Designing a minibinder against the response regulator CtrA

The binder covers a patch of the cell cycle response regulator CtrA from Filomicrobium where two helices and their adjoining loops present a nonpolar centre with charged edges. Every structure and outcome here is a computed prediction, and none has been tested experimentally.

Target: MQILLADDDTATLNFLKHALQGDGHDVSVAEDGNVALEQLTAPGATFALLIADVDMPGLDGITLCQRAATFAADMPILLMSAHHAELERVNGLSNARYEFLLKPFALEDMRAAVQRLLS

Starting binder, 74 residues: SVNIEELFEALGPYAMVVGKLYYKILEKKSPEIKERLEEISEKYQRKLEEASEEERERLIKEFIEELKELLESQ

This is the structural model for those sequences.
């Protein structure tokens, strides 16, 4: 499956990309929300899942997902954050299939969420 | 050599902390530092395979500290 992974920490990007590729996914990465949005809106974009960190500079992950819902409403979303309070902000995502992971999380928890969202 | 996927699986909730350190160390793009990283990772993979549940958290914290020391070495 084509997955877009957005996080401003390159070490986190590389770690999670490695894990998702090991599960057989094709992973594109974005180091901030604006780069992610550009990839999502590119002609011919066909991502099956957006995985986004909430705490990105510029366009944060929740805002990115709100924007994606306006043109890719059927694409599921996995949000990650170190801050539990960010869960309250996601209540504004209408009709989007999403899950939220609180950092730090075990790889099995991410894999299970990805499996549910891609099912 | 180290099976990194099995190592991260064994770390449970600590996998993200260790994985971030691991890839930060690789970002130095030094063959010498990479070799040291692999040696440390192999040592702790073996220790964790033999460890009791009581020992696991201590060993993981030791592993994290050795990785931090390697990352800060210059």
């Amino acid at each position: 499956m084509q997955i877009l992974l957005a996080d401003d920490d390159t070490a986190t990007l590389n770690f999670l990309k490695h894990a998702l590729q090991g599960d057989g996914h094709d992973v594109s990465v974005a180091e901030d929300g604006n780069v992610a949005l550009e990839q999502l809106t590119a002609p011919g974009a066909t991502f099956a899942l957006l995985i986004a960190d909430v705490d990105m500079p510029g366009l944060d992950g929740i805002t990115l997902c709100q924007r994606a819902a306006t043109f890719a409403a059927d694409m599921p979303i996995l949000l990650m954050s170190a801050h539990h309070a960010e869960l309250e902000r996601v209540n504004g995502l209408s009709n989007a299939r999403y899950e939220f992971l609180l950092k730090p999380f075990a790889l099995e928890d991410m894999r299970a969420a990805v499996q549910r969202l891609l099912s | 050599s180290v099976n990194i996927e099995e190592l991260f699986e064994a770390l449970g909730p600590y996998a993200m902390v260790v994985g971030k350190l691991y890839y930060k160390i690789l970002e130095k793009k030094s063959p010498e530092i990479k070799e040291r990283l692999e040696e440390i990772s192999e040592k702790y993979q073996r220790k964790l395979e033999e460890a009791s549940e009581e020992e696991r958290e201590r060993l993981i914290k030791e592993f994290i500290e050795e990785l931090k020391e390697l990352l800060e070495s210059q």

At the outset, the binder's first helix lays I4 and E5 against target H18, F8 against target F15, and E9 against target R111. On its second helix, M16 touches target L16, K103 and F105, while K20, Y23, K24 and E27 run along target D9 to F15. All substitutions are in the binder, and each design is made from the running best and compared with it.

1. M16Y is predicted to improve binding. The methionine rests on target L16, K103 and F105. The tyrosine gives up L16 but adds T12 and P104, and hydrogen-bonds to K103. A broad ring with a polar tip seems to suit this partly nonpolar, partly polar site. Binder E27 also settles against target A11, and the design becomes the running best.

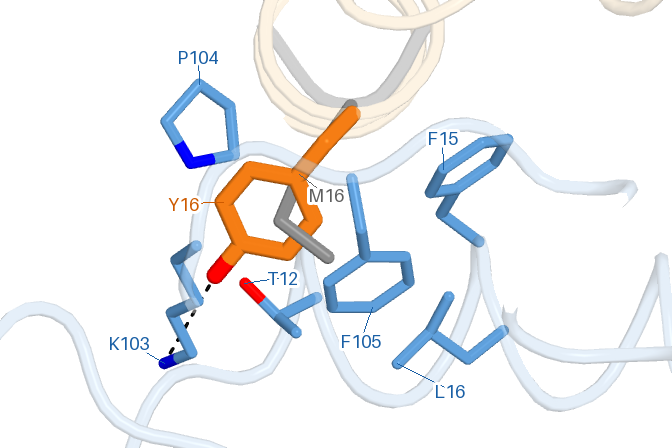
M16Y beside target T12, F15, L16 and K103 to F105, with the old side chain gray, the new one orange and target residues blue. Throughout, dashed lines are the polar contacts of just the one model drawn; a bond that most other predictions lack is treated as absent in the text.

2. With Y16M and K20R together, predicted binding is essentially unchanged. Methionine contacts target F15, L16 and K103 to F105, but loses T12 and the hydrogen bond, and binder E27 no longer packs against target A11. Arginine keeps the lysine's salt bridge to target D9 and adds packing there, so a loss and a gain may be cancelling. The running best stands.

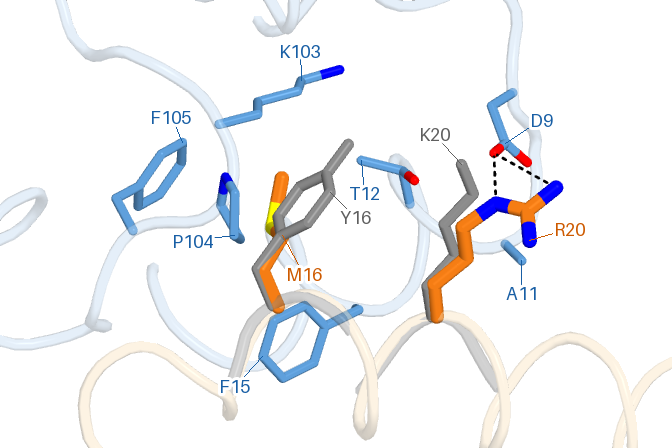
Y16M and K20R with target D9, T12, F15 and K103 to F105.

3. F8K with E27N is expected to reduce affinity greatly, and the binder can no longer be placed reliably. In the running best, F8 lies against target F15 and L107, a poor environment for a charge. E27 hydrogen-bonds to target T10 and the A11 backbone, which a shorter, neutral asparagine may not manage. Either could be responsible, and both are dropped.

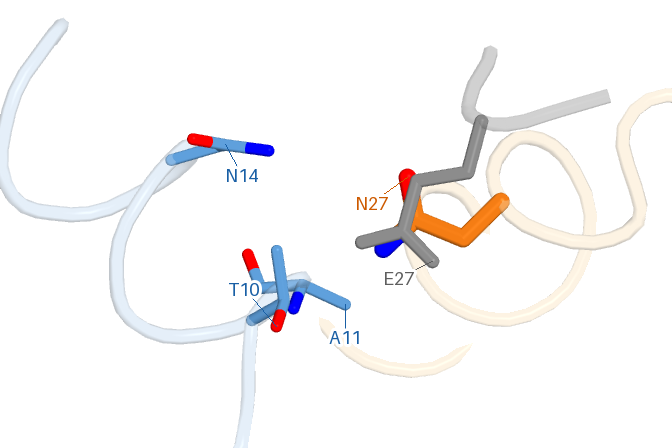
E27N near target T10, A11 and N14.

4. Y16I is predicted to impair binding severely, leaving no credible complex. Isoleucine cannot make the hydrogen bond to target K103, and its short, branched shape probably cannot span target T12 to F105 as the ring does. Nonpolar character alone appears insufficient, and the tyrosine stays.

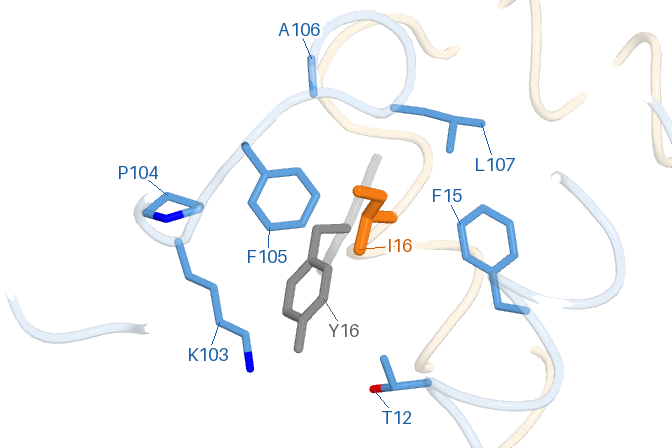
Y16I among target T12, F15 and K103 to L107.

5. Predicted binding is improved by E5M with I33Y. The glutamate by now only grazes target H18, whereas methionine lies across H18 and A19, surfaces that suit a flexible nonpolar chain. Position 33, on the binder's third helix, makes no lasting target contact as either residue. M5 is the likelier cause, though it is not tested alone, and both enter the running best.

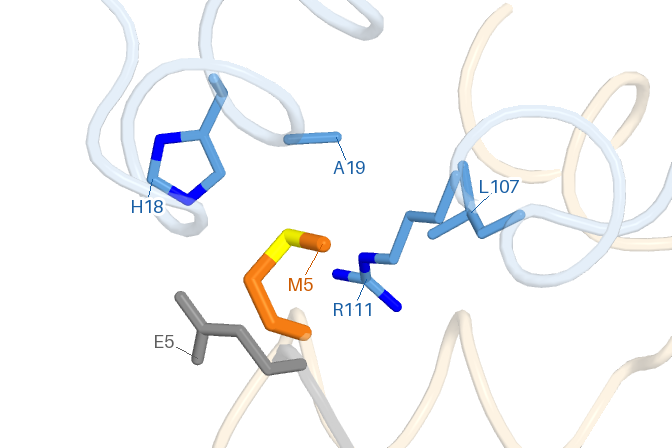
E5M with target H18, A19, L107 and R111.

6. Y16R with Y23F is expected to reduce affinity sharply, and no dependable binding mode emerges. Arginine would replace a well-packed ring with a positive charge near target K103. Phenylalanine keeps the ring that covers target A11, N14 and F15, but lacks the hydroxyl. The two effects cannot be separated, and neither substitution is kept.

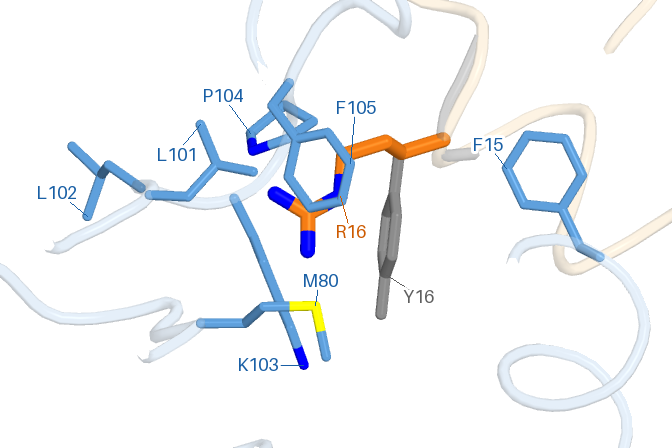
Y16R, overlaid on the earlier design's pose, with target F15, M80 and L101 to F105.

7. K20R with K24R leaves predicted binding about the same. Both positions form salt bridges to target D9 before and after, and position 24 still touches target A11. Either long, positive side chain seems to serve beside this aspartate. The running best keeps its lysines.

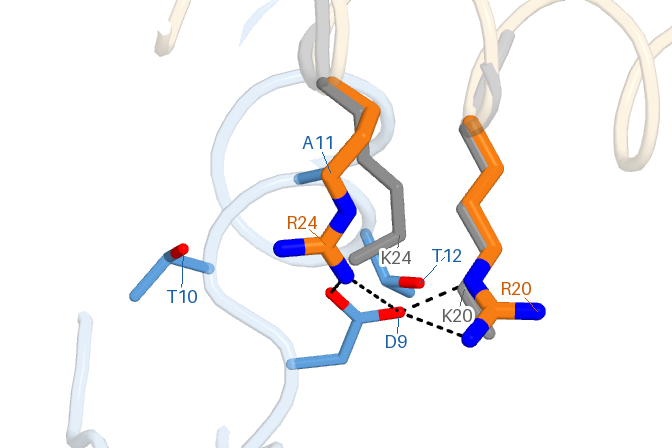
K20R and K24R next to target D9 to T12.

8. Y16M, this time alone, is predicted to impair binding. Methionine touches target F15, K103 and F105, but T12, P104 and the K103 hydrogen bond are lost, as is the packing of binder E27 on target A11. The tyrosine is retained. The result hints that R20 compensates in design 2, although the background there is different.

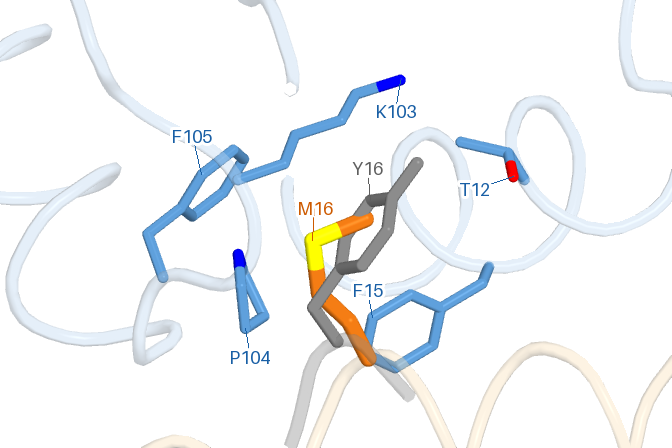
Y16M with target T12, F15 and K103 to F105.

9. Predicted binding is much reduced by Y23M, and the binder's position becomes uncertain. The tyrosine lies over target A11, N14 and F15, along the face of a helix. A thin, flexible methionine presumably cannot reproduce that flat fit, so Y23 remains.

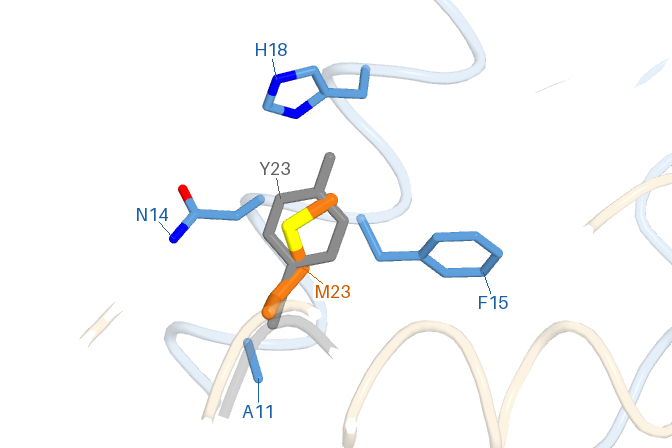
Y23M facing target A11, N14, F15 and H18.

10. G19Q with K20R is predicted to impair binding heavily, with no trustworthy placement of the binder. R20 keeps the salt bridge to target D9 in designs 2 and 7 without evident harm, so suspicion falls on the glutamine. Binder G19 just brushes target F15, and a large side chain there may hold the helices apart. The pair is discarded.

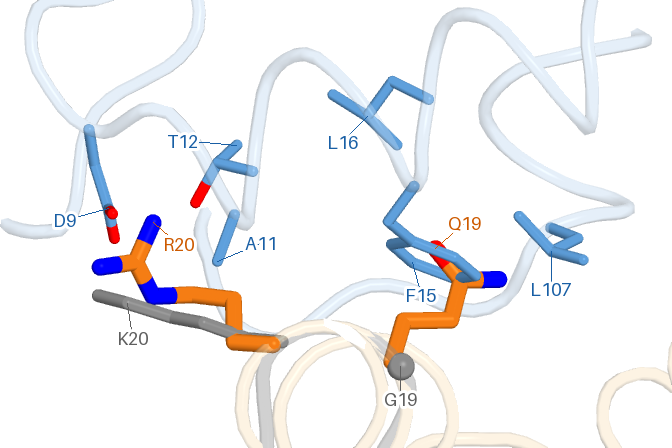
G19Q and K20R, overlaid on the earlier design's pose, with target D9, A11, T12 and F15.

11. For Y23T with E27H, predicted binding is greatly reduced and the docking is unreliable. Threonine is probably too small to cover target A11, N14 and F15. Histidine removes the carboxylate that accepts hydrogen bonds from target T10 and the A11 backbone. Either loss could suffice, and the running best is unaltered.

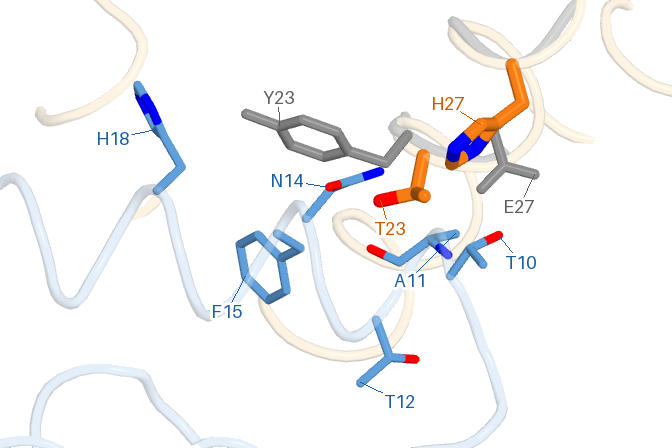
Y23T and E27H, overlaid on the earlier design's pose, with target T10, A11, N14, F15 and H18.

12. P13A with V17T is expected to enhance affinity. Position 13, in the loop between the binder's first two helices, skims target P104, F105 and A106 as either residue. Position 17 likewise stays in marginal contact with target P104. The contacts do not explain the gain, but both substitutions are carried forward.

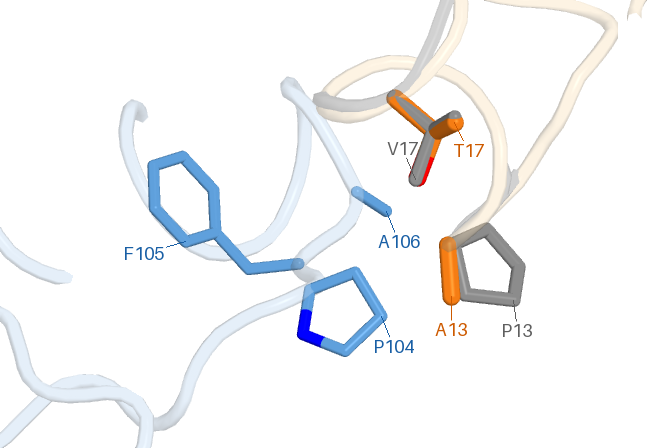
P13A and V17T beside target P104, F105 and A106.

13. The reversion A13P makes no real difference to predicted binding. Proline has the same light contact with target P104 to A106, and binder Y16 gains a hydrogen bond to target T12. Since position 13 accepts either residue, V17T is the more probable source of the preceding gain. The running best keeps A13.

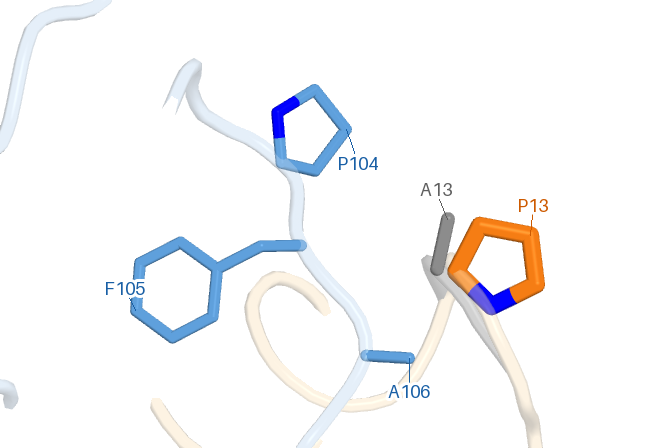
A13P alongside target P104, F105 and A106.

14. M5Q with Y23W is expected to reduce affinity substantially. Glutamine loses the methionine's hold on target H18 and A19. In the running best, Y23 now also packs against target H18 and hydrogen-bonds to it. Tryptophan covers the same target residues, A11, N14, F15 and H18, but lacks that bond. Both substitutions may thus weaken the grip on the histidine, and neither is adopted.

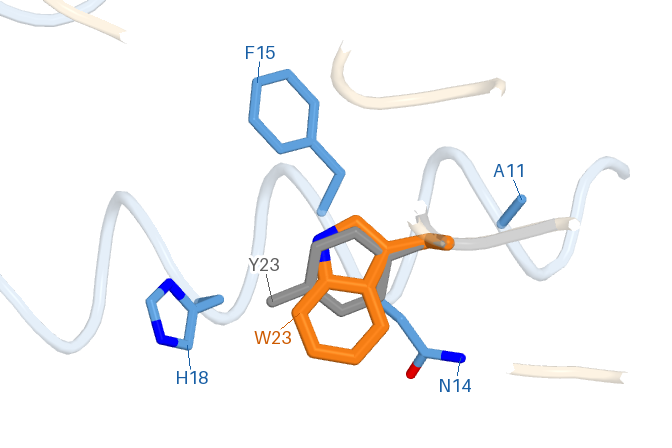
Y23W against target A11, N14, F15 and H18.

15. G12Y with Y23L is predicted to impair binding badly, and no convincing complex forms. Binder G12 sits in the loop, just touching target F105 and A106, where a ring may not fit or may distort the turn. Leucine removes both the aromatic face and the hydrogen bond to target H18. Both are set aside, their shares of the loss unknown.

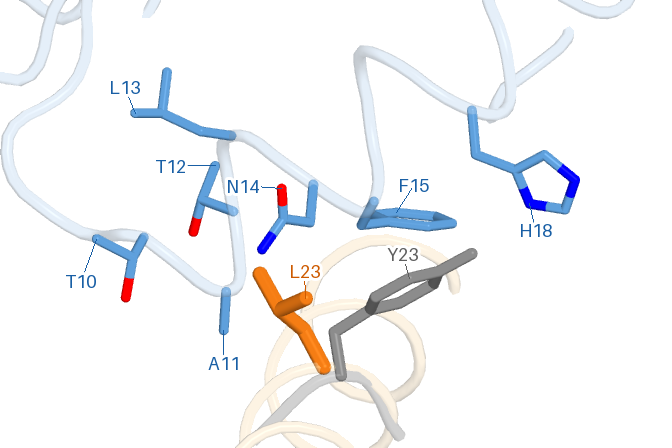
Y23L, overlaid on the earlier design's pose, with target T10 to F15 and H18.

16. Predicted binding is strongly reduced by G12M with E27D. Methionine adds only a glancing contact with target L107 to those with F105 and A106. Aspartate keeps the charge but is one carbon shorter, and all steady contact with target T10 and A11 disappears. Binder K24 also loses its salt bridge to target D9, while binder Y16 gains a hydrogen bond to target T12. Reach probably matters at position 27, though M12 may contribute to the loss. Neither is kept.

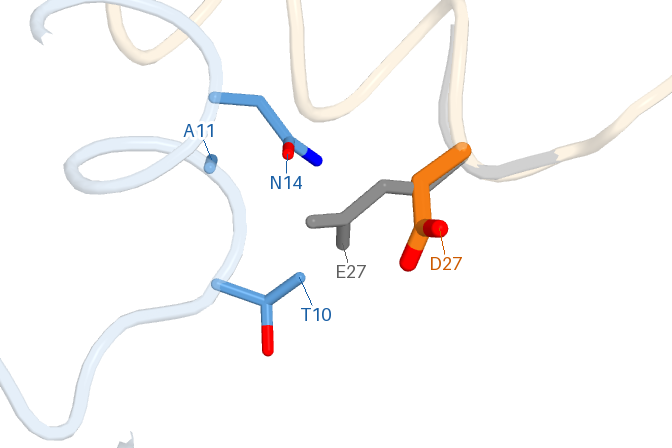
E27D near target T10, A11 and N14.

17. A15S with K20R is predicted to improve binding. Binder A15 only skims target F15, F105 and L107, whereas the slightly larger serine sits against A106 and L107. Arginine adds packing to the salt bridge with target D9, although binder K24 loses its own bridge there. Binder E9 now packs against target R111, and binder Y16 hydrogen-bonds to target T12. The interface appears to seat more closely, but neither substitution can be credited alone. Both are kept.

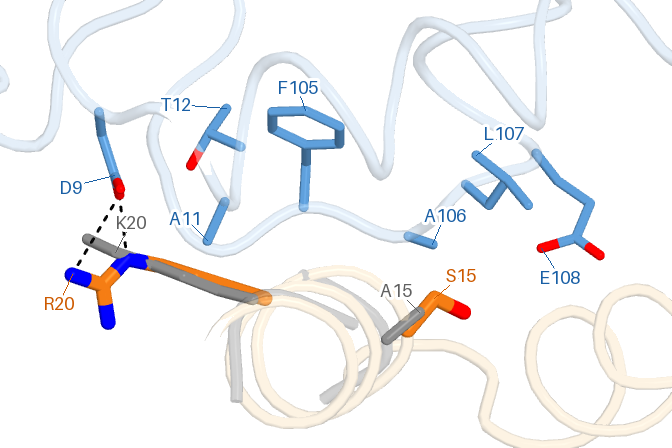
A15S and K20R with target D9, T12 and F105 to L107.

Design 17 is the best overall, with a confidently modelled interface and predicted binding far better than that of the starting binder. It carries E5M, P13A, A15S, M16Y, V17T, K20R and I33Y.

Final binder: SVNIMELFEALGAYSYTVGRLYYKILEKKSPEYKERLEEISEKYQRKLEEASEEERERLIKEFIEELKELLESQ

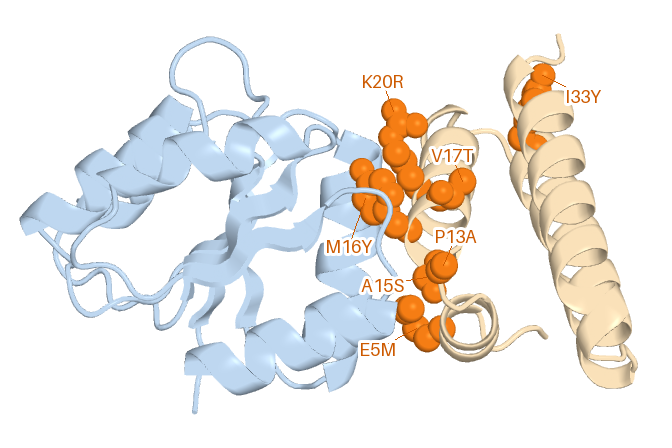
The final complex, with the target pale blue, the binder pale orange and side chains that differ from the start as orange spheres.

The predictions favor two tyrosines on the binder's second helix. Y16 spans target T12, F15 and K103 to F105, hydrogen-bonding to T12 and K103 and pairing its backbone with that of F105. Y23 covers target A11, N14, F15 and H18. Nonpolar side chains on the first helix complete the centre, with F8 on target F15 and M5 on target H18 and A19.

At the edges, they favor a full-length glutamate at binder position 27 for target T10 and A11, and arginine or lysine at position 20 for target D9. Binder E9 pairs with target R111, though it is never varied. Small residues seem to suit binder positions 12, 15 and 19, while position 13 takes alanine or proline.

The changes to avoid are replacing either tyrosine, shortening E27, putting a charge at position 8 and adding bulk at either glycine. The evidence is firmest for the tyrosines, since the other warnings come from paired substitutions.